# Designing a minibinder against a TauD/TfdA-like domain

The surface covered by this minibinder was mostly β-strand, a mix of nonpolar and charged side chains bordered by loops, on a TauD/TfdA-like domain-containing protein from leotiomyceta. The structures and binding effects below, however plausible, were all computed rather than measured.

Target sequence: MQEFPWHTDCSYEHAPPRFFALQVLQHDRYGGGTLSVMKIDRLSQFLSPTTKAALLEPEFQITIPPEFIKHPDQRHIVGSLFAIDTEDHCLMMRYRDEIVTPLSARAAAALKELKGALQDMEALSQSTLHLTAADLPERSIILLDNYRWLHARNGIKDPARHLRRVRWNAIPFANGVVSHSAEVSST

Starting binder: MKLDESLLRYILIILGDKSAKILDSDGNIVAYLKPKDKPIKEIVKFVLEEFDDADDDDDDDDD

The predicted pose of the binder on its target:
């Protein structure tokens, strides 16, 4: 099974789940499917102030994958990729490649810089934690803040690999806005 | 249900009925907790109940 690059869960929802848990029921016996996590505060240290400011603006179209559309007339949302938690002022993020379309020149430039940072070996080495099968043995459960960590995994090599996942505490992602569907009078 | 979410600012790894590890953003173990500790006991109960109620596929590409 193909690798899954850096993302947060349910980033196409107005209210992504704040937390998720993974339970290892059976690990990959051949070293595949290992989990990596990236602290967003650390990632942000590799982004220019101009890029961070642009990622906070609601200038990104986030396409809802067809299998998750809940309302047929709502096929995307418009929102920011970054937000600031008003309670502790920590940086939060929602992100999945392939579904994000920038809606302005500054959003496009910021997204390009963000994608570059996510592939920069120095940024990755300073912001990434790689979890092995020894870190996550069978029957273990890992819990993550879905707004403060990106996660990724390498390709799965064992068809018997089996994990399960739950997500909870869905809250609106700060400055997200409702979809502006195609019926808006446009040019 | 109300959880003590202060522990969830870190990476929390629950190792069955033996222990729980709290990792910082560098992967350092900043605490070892036991399953009977009140915040961990509540988190484990909540998560296991959610797994029993859920029909989630792990690692699917939809997120």
């Amino acid at each position: 099974m193909q690798e899954f690059p850096w993302h947060t869960d349910c980033s196409y929802e107005h209210a992504p789940p704040r937390f998720f848990a993974l339970q290892v029921l059976q690990h990959d016996r051949y070293g595949g499917g290992t989990l990596s996590v990236m602290k967003i505060d650390r990632l942000s240290q590799f982004l220019s102030p101009t890029t961070k400011a642009a990622l906070l603006e609601p200038e990104f179209q986030i396409t809802i994958p067809p299998e998750f559309i809940k309302h047929p007339d709502q096929r995307h949302i418009v929102g920011s990729l970054f937000a600031i938690d008003t309670e502790d002022h920590c940086l939060m993020m929602r992100y999945r490649d392939e579904i994000v379309t920038p809606l302005s020149a500054r959003a496009a430039a910021a997204l390009k810089e963000l994608k570059g940072a996510l592939q920069d070996m120095e940024a990755l080495s300073q912001s990434t934690l790689h979890l092995t099968a020894a870190d996550l043995p069978e029957r273990s459960i890992i819990l993550l803040d879905n707004y403060r960590w990106l996660h990724a995994r390498n390709g799965i090599k064992d068809p018997a690999r089996h994990l399960r996942r739950v997500r909870w505490n869905a809250i609106p992602f700060a400055n997200g806005v409702v979809s502006h569907s195609a019926e808006v009078s446009s040019t | 249900m109300k959880l003590d979410e202060s522990l969830l600012r870190y990476i929390l790894i629950i190792l069955g009925d033996k222990s729980a590890k709290i990792l910082d953003s560098d992967g350092n173990i900043v605490a070892y907790l036991k399953p009977k500790d009140k915040p961990i006991k509540e988190i484990v109960k909540f998560v296991l109940e959610e797994f029993d109620d859920a029909d989630d596929d792990d690692d699917d590409d939809d997120d």

Each round made one or two replacements in the reference, meaning the best design up to that point.

## The binder's first strand and second helix

Round 1: with I13L/D63A, the complex seemed more loosely bound in the prediction. In the binder's first strand, I13 had rested against target L136 and I142, whereas leucine kept only I142. At the tail's end, alanine removed a charge close to target D9 and just grazed F68. Poorer strand packing may have outweighed any relief from repulsion, but the replacements were not tested separately. The starting design remained the reference.

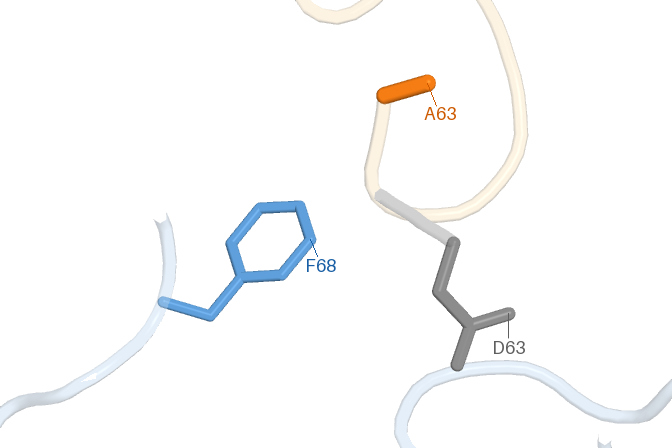
D63A near target F68, with the old binder laid onto the new pose, the old side chain gray, the new one orange and target residues blue. These views use one predicted model apiece and draw its polar contacts as dashes; the text follows the consensus of the predictions, so the two can differ.

Round 2: predicted binding by the I11P variant resembled that of the reference. Just ahead of the strand, I11 had touched target I142, L144 and W149, and proline retained the last two. Binder R9 gained a backbone hydrogen bond to W149, while binder S25 lost its hydrogen bond to R42. Gains and losses may have cancelled, and the proline was not kept.

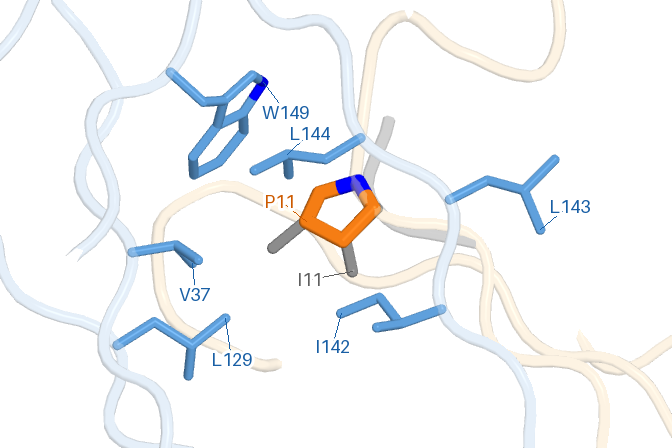
I11P among target residues including I142, L144 and W149.

Round 3: in terms of binding the target, V47A presumably made the binder inferior to the reference. This valine in the second helix had nestled among target A21, I141, L143 and W168, but alanine only brushed I141. Removing two methyl groups probably left the hydrophobic patch underfilled, so valine stayed.

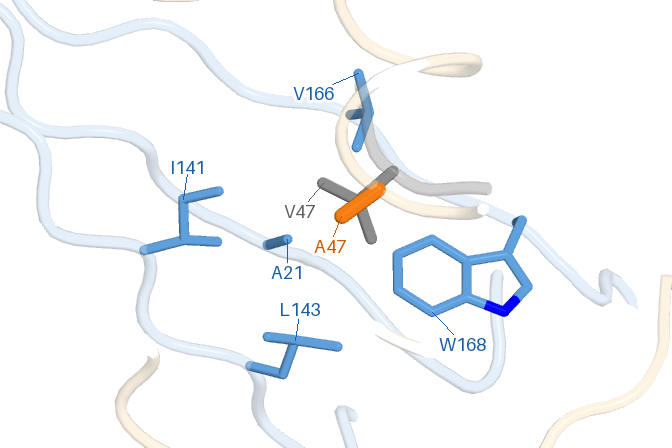
V47A with target A21, I141, L143 and W168.

Round 4: here's the deal with the L12Q/E50R variant: it was predicted to bind far worse. Binder L12 had paired its backbone with target L143 and leaned on that side chain, while E50 in the second helix had touched V166. The variant could not be placed reliably, so its contacts were unknown. A polar glutamine on the strand or an arginine near the target's own arginines could have been responsible. Both were discarded.

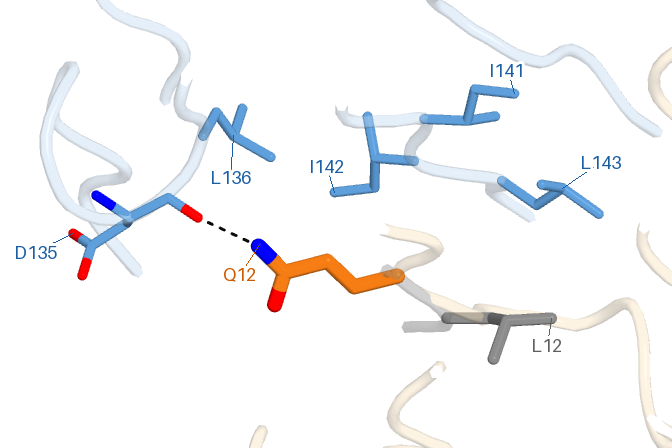
L12Q with target L136, I141, I142 and L143.

Round 5, status of F46M/V47I: predicted affinity diminished versus the reference. Binder F46 had lain against target W168, which methionine hardly reached. Isoleucine at 47 kept A21, I141 and L143 but also lost W168. Withdrawing from this broad tryptophan surface was a plausible cause, though neither replacement could be singled out, and neither was kept.

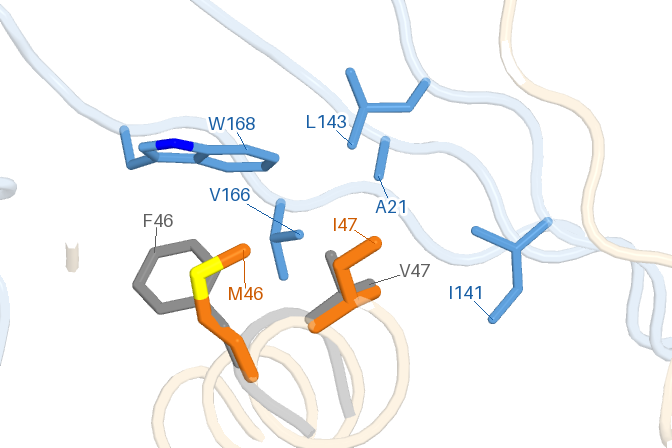
F46M/V47I with target A21, I141, L143 and W168.

Round 6: with L12Y/L23Y, the modelled complex seemed far more loosely bound. Binder L12 had been paired with target L143, and L23 in the second strand had only skimmed L129 and L131. Again no trustworthy pose emerged. The bulkier, more polar tyrosines might have disturbed the strand pairing or the binder's fold, and the reference stood.

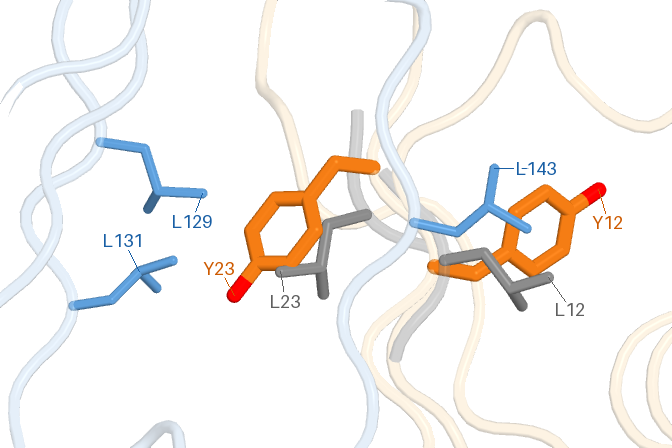
L12Y/L23Y with target L129, L131 and L143.

## The binder's loops

Round 7: predicted binding by the D24E/I43N variant trailed far behind that of the reference. Binder loop residue D24 had grazed target L129 and W149, and glutamate grazed only L129. In the second helix, asparagine gave up I43's faint contact with L143. Binder D26 also lost its salt bridge to R42. These changes hardly explained so large a drop, although asparagine, a poor helix former, may have unsettled the fold. The pair was dropped.

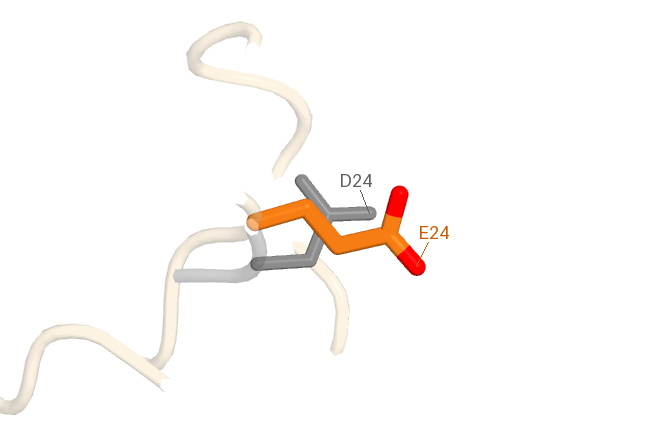
D24E, with no target residue close enough to be drawn.

Round 8: in terms of binding the target, S25E presumably made the binder far superior to the reference. The loop serine had touched target K39 and W149 and hydrogen-bonded to R42. Glutamate kept both contacts and turned the hydrogen bond into a salt bridge. A longer, negative side chain probably suited this basic patch, enough to outweigh the contacts that binder E5 lost with F19 and N169. S25E became the reference.

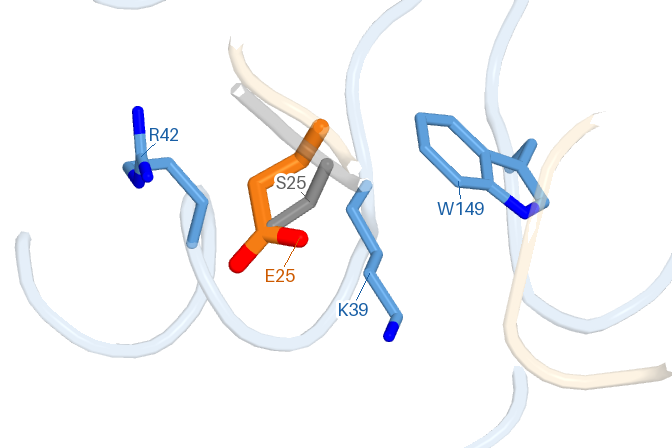
S25E with target K39, R42 and W149.

Round 9: here's the deal with the I11Y/D55K variant: it was predicted to bind better. Yet neither new side chain held a steady target contact. Tyrosine abandoned I11's place against target I142, L144 and W149, and lysine in the tail lost D55's slight touch on R164.

Instead, the pose shifted and the binder's first strand slid by one residue. Binder L12 took over L144 and W149, I13 paired its backbone with L143, and L15 paired with I141. Binder E5 now hydrogen-bonded to W168 and N169. The gain probably came from this rearrangement, though which replacement drove it was unclear. Both joined S25E in the new reference.

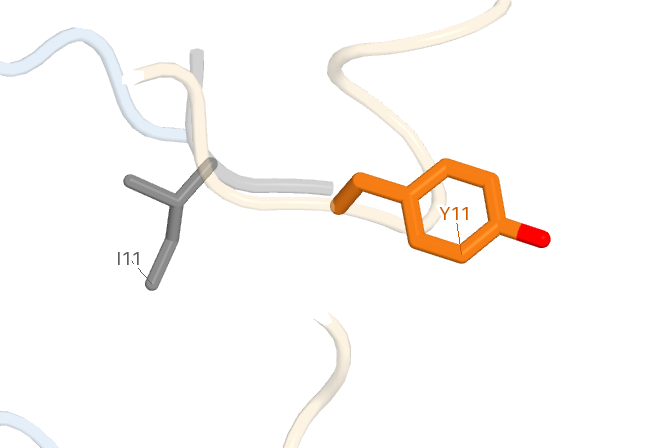
I11Y, with the old binder laid onto the new pose and no target residue close enough to be drawn.

## The second helix and the binder's two ends

Round 10, status of E50L: predicted affinity about the same as the reference's. Binder E50 had touched target V166, and leucine reached W168 as well, while nearby V47 traded A21 for L143. The extra nonpolar contact brought no clear benefit, perhaps because it lay at the patch's rim. Glutamate stayed.

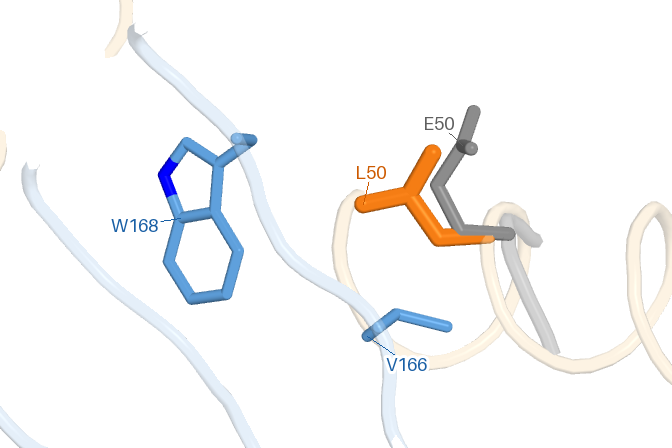
E50L with target V166 and W168.

Round 11: with D63N, the modelled complex seemed about as tightly bound. In the shifted pose, the binder's terminal aspartate had touched target Y12 and F68 and formed a salt bridge with R96. Asparagine kept F68 and made a backbone hydrogen bond to C10. That salt bridge therefore looked replaceable, as might be expected at a flexible chain end. The reference was unchanged.

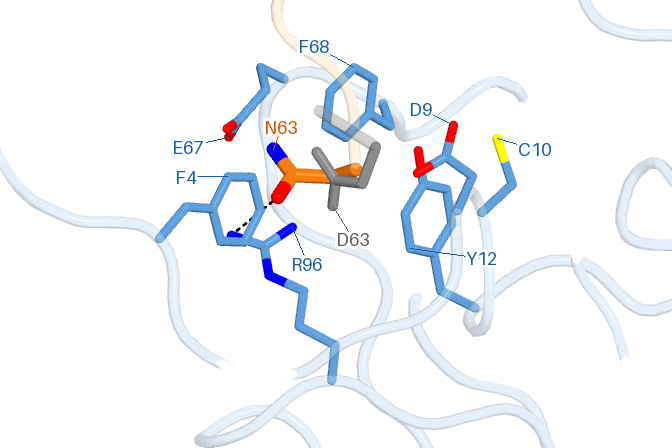
D63N with target C10, Y12, F68 and R96.

Round 12: predicted binding by the D17E/E50L variant resembled that of the reference. Binder loop position 17 only brushed target R139 with either acid, and L50 again added W168 to V166. Since E50L alone had made little difference, the longer acid seemed neutral too. Neither was carried forward.

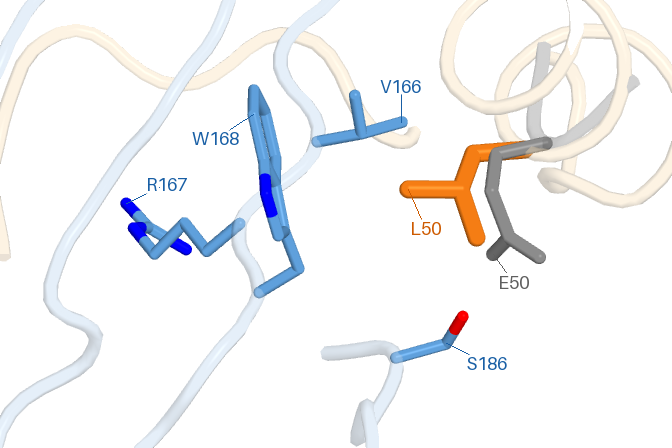
E50L with target V166, R167 and W168.

Round 13: in terms of binding the target, F51Y presumably made the binder far inferior to the reference. In the second helix, F51 had sat among target A21, Q23, I141, R164, R165 and V166, with a backbone hydrogen bond to R164. Tyrosine hydrogen-bonded to the backbone of Q23 but lost A21, I141 and the bond to R164, and binder V47 lost W168. The added hydroxyl apparently kept the ring from settling against the pocket's nonpolar side. Phenylalanine stayed.

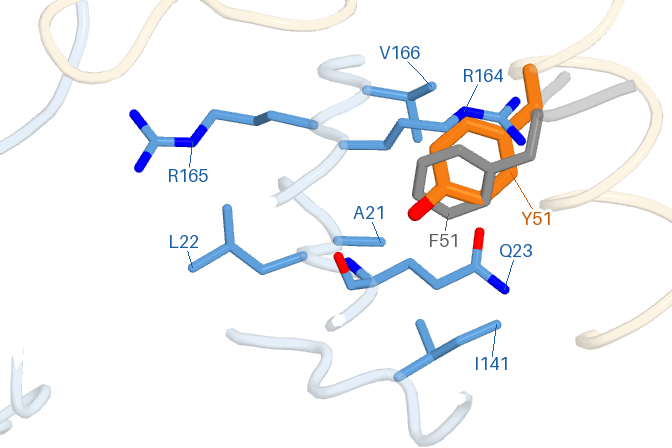
F51Y with target A21, Q23, I141, R164, R165 and V166.

Round 14: here's the deal with the E5L/F46Y variant: it was predicted to bind far worse. Near the binder's N-terminus, E5 had touched target F19 and hydrogen-bonded to W168 and N169. Leucine touched F19 and W168 but could not make those bonds. Tyrosine at 46 still met W168, while binder R9 lost its salt bridge to E87. The missing polar contacts offered one explanation, but the new hydroxyl could also have contributed. Both replacements were rejected.

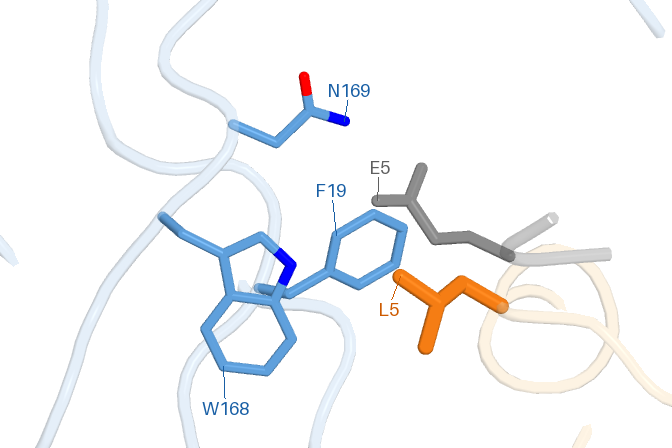
E5L with target F19, W168 and N169.

Round 15, status of D17E/D57V: predicted affinity roughly retained from the reference. This time binder E17 formed a salt bridge with target R139. In the tail, D57 had grazed R164, whereas valine lay against R164 and R165. These peripheral contacts may have been too exposed to add much, and the pair was not adopted.

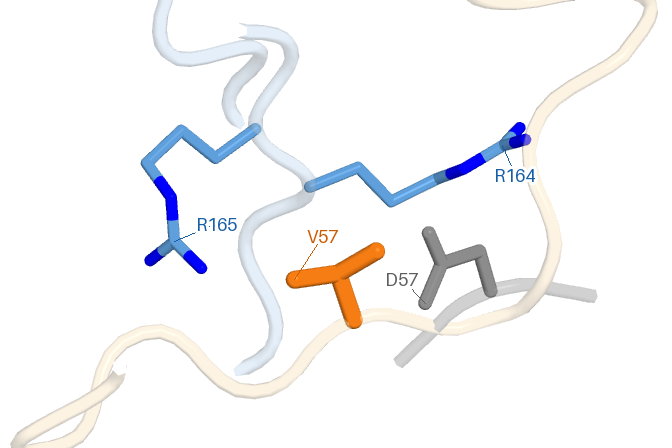
D57V with target R164 and R165, the old binder laid onto the new pose.

Round 16: with I43L/D63N, the modelled complex seemed about as tightly bound. Leucine in the second helix firmed up I43's faint contacts with target L143 and W168, while binder V47 again traded A21 for L143. N63 lost the R96 salt bridge and touched F68 and R167. As D63N alone had been neutral, either nonpolar residue seemed to serve at 43. The reference stood.

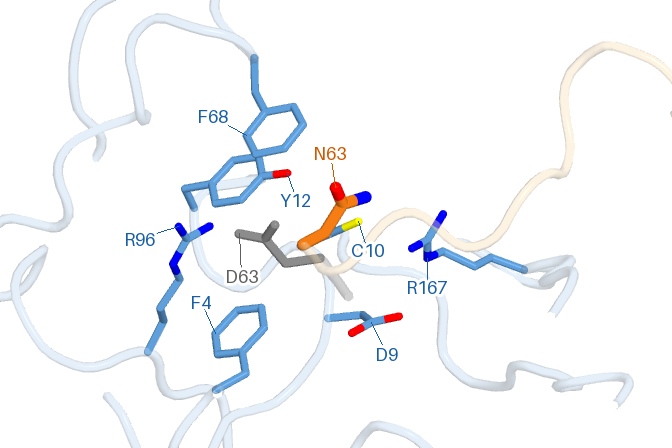
D63N with target F68, R96 and R167.

## The whole interface

The best design came from round 9 and carried I11Y/S25E/D55K. It was predicted to bind far better than the start, with a confidently modelled interface.

Final binder: MKLDESLLRYYLIILGDKSAKILDEDGNIVAYLKPKDKPIKEIVKFVLEEFDDAKDDDDDDDD

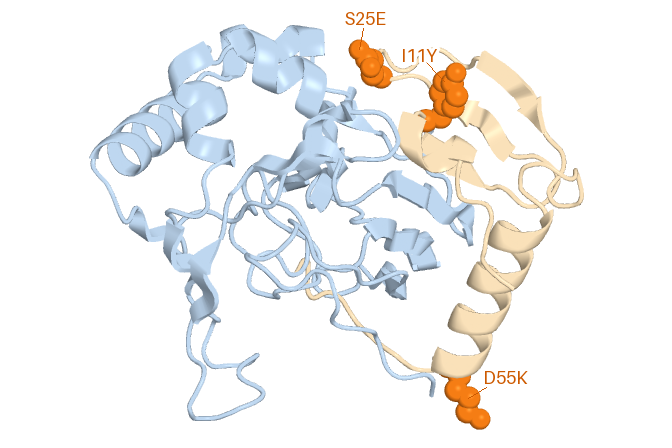
The final complex, with the target pale blue, the binder pale orange and the side chains that differ from the start as orange spheres.

The predictions favored a nonpolar binder strand at positions 12 to 15, paired through its backbone with target I141 and L143. Beside it, they favored valine at 47 and phenylalanine at 51 over the patch around target A21, I141, V166 and W168. Shrinking the first or adding a hydroxyl to the second weakened predicted binding.

The clearest single gain came from glutamate at binder position 25, facing target K39 and R42 alongside binder D26. Tyrosine at 11 and lysine at 55 were favored as a pair, apparently through the shifted pose.

Evidence from paired replacements, and so less certain, favored keeping binder E5 for hydrogen bonds, F46 against target W168, and a nonpolar residue at 43. It also argued against glutamine or tyrosine at 12 in the original pose. Extra contacts from binder positions 17, 50 and 57, or a neutral amide at 63, made little predicted difference.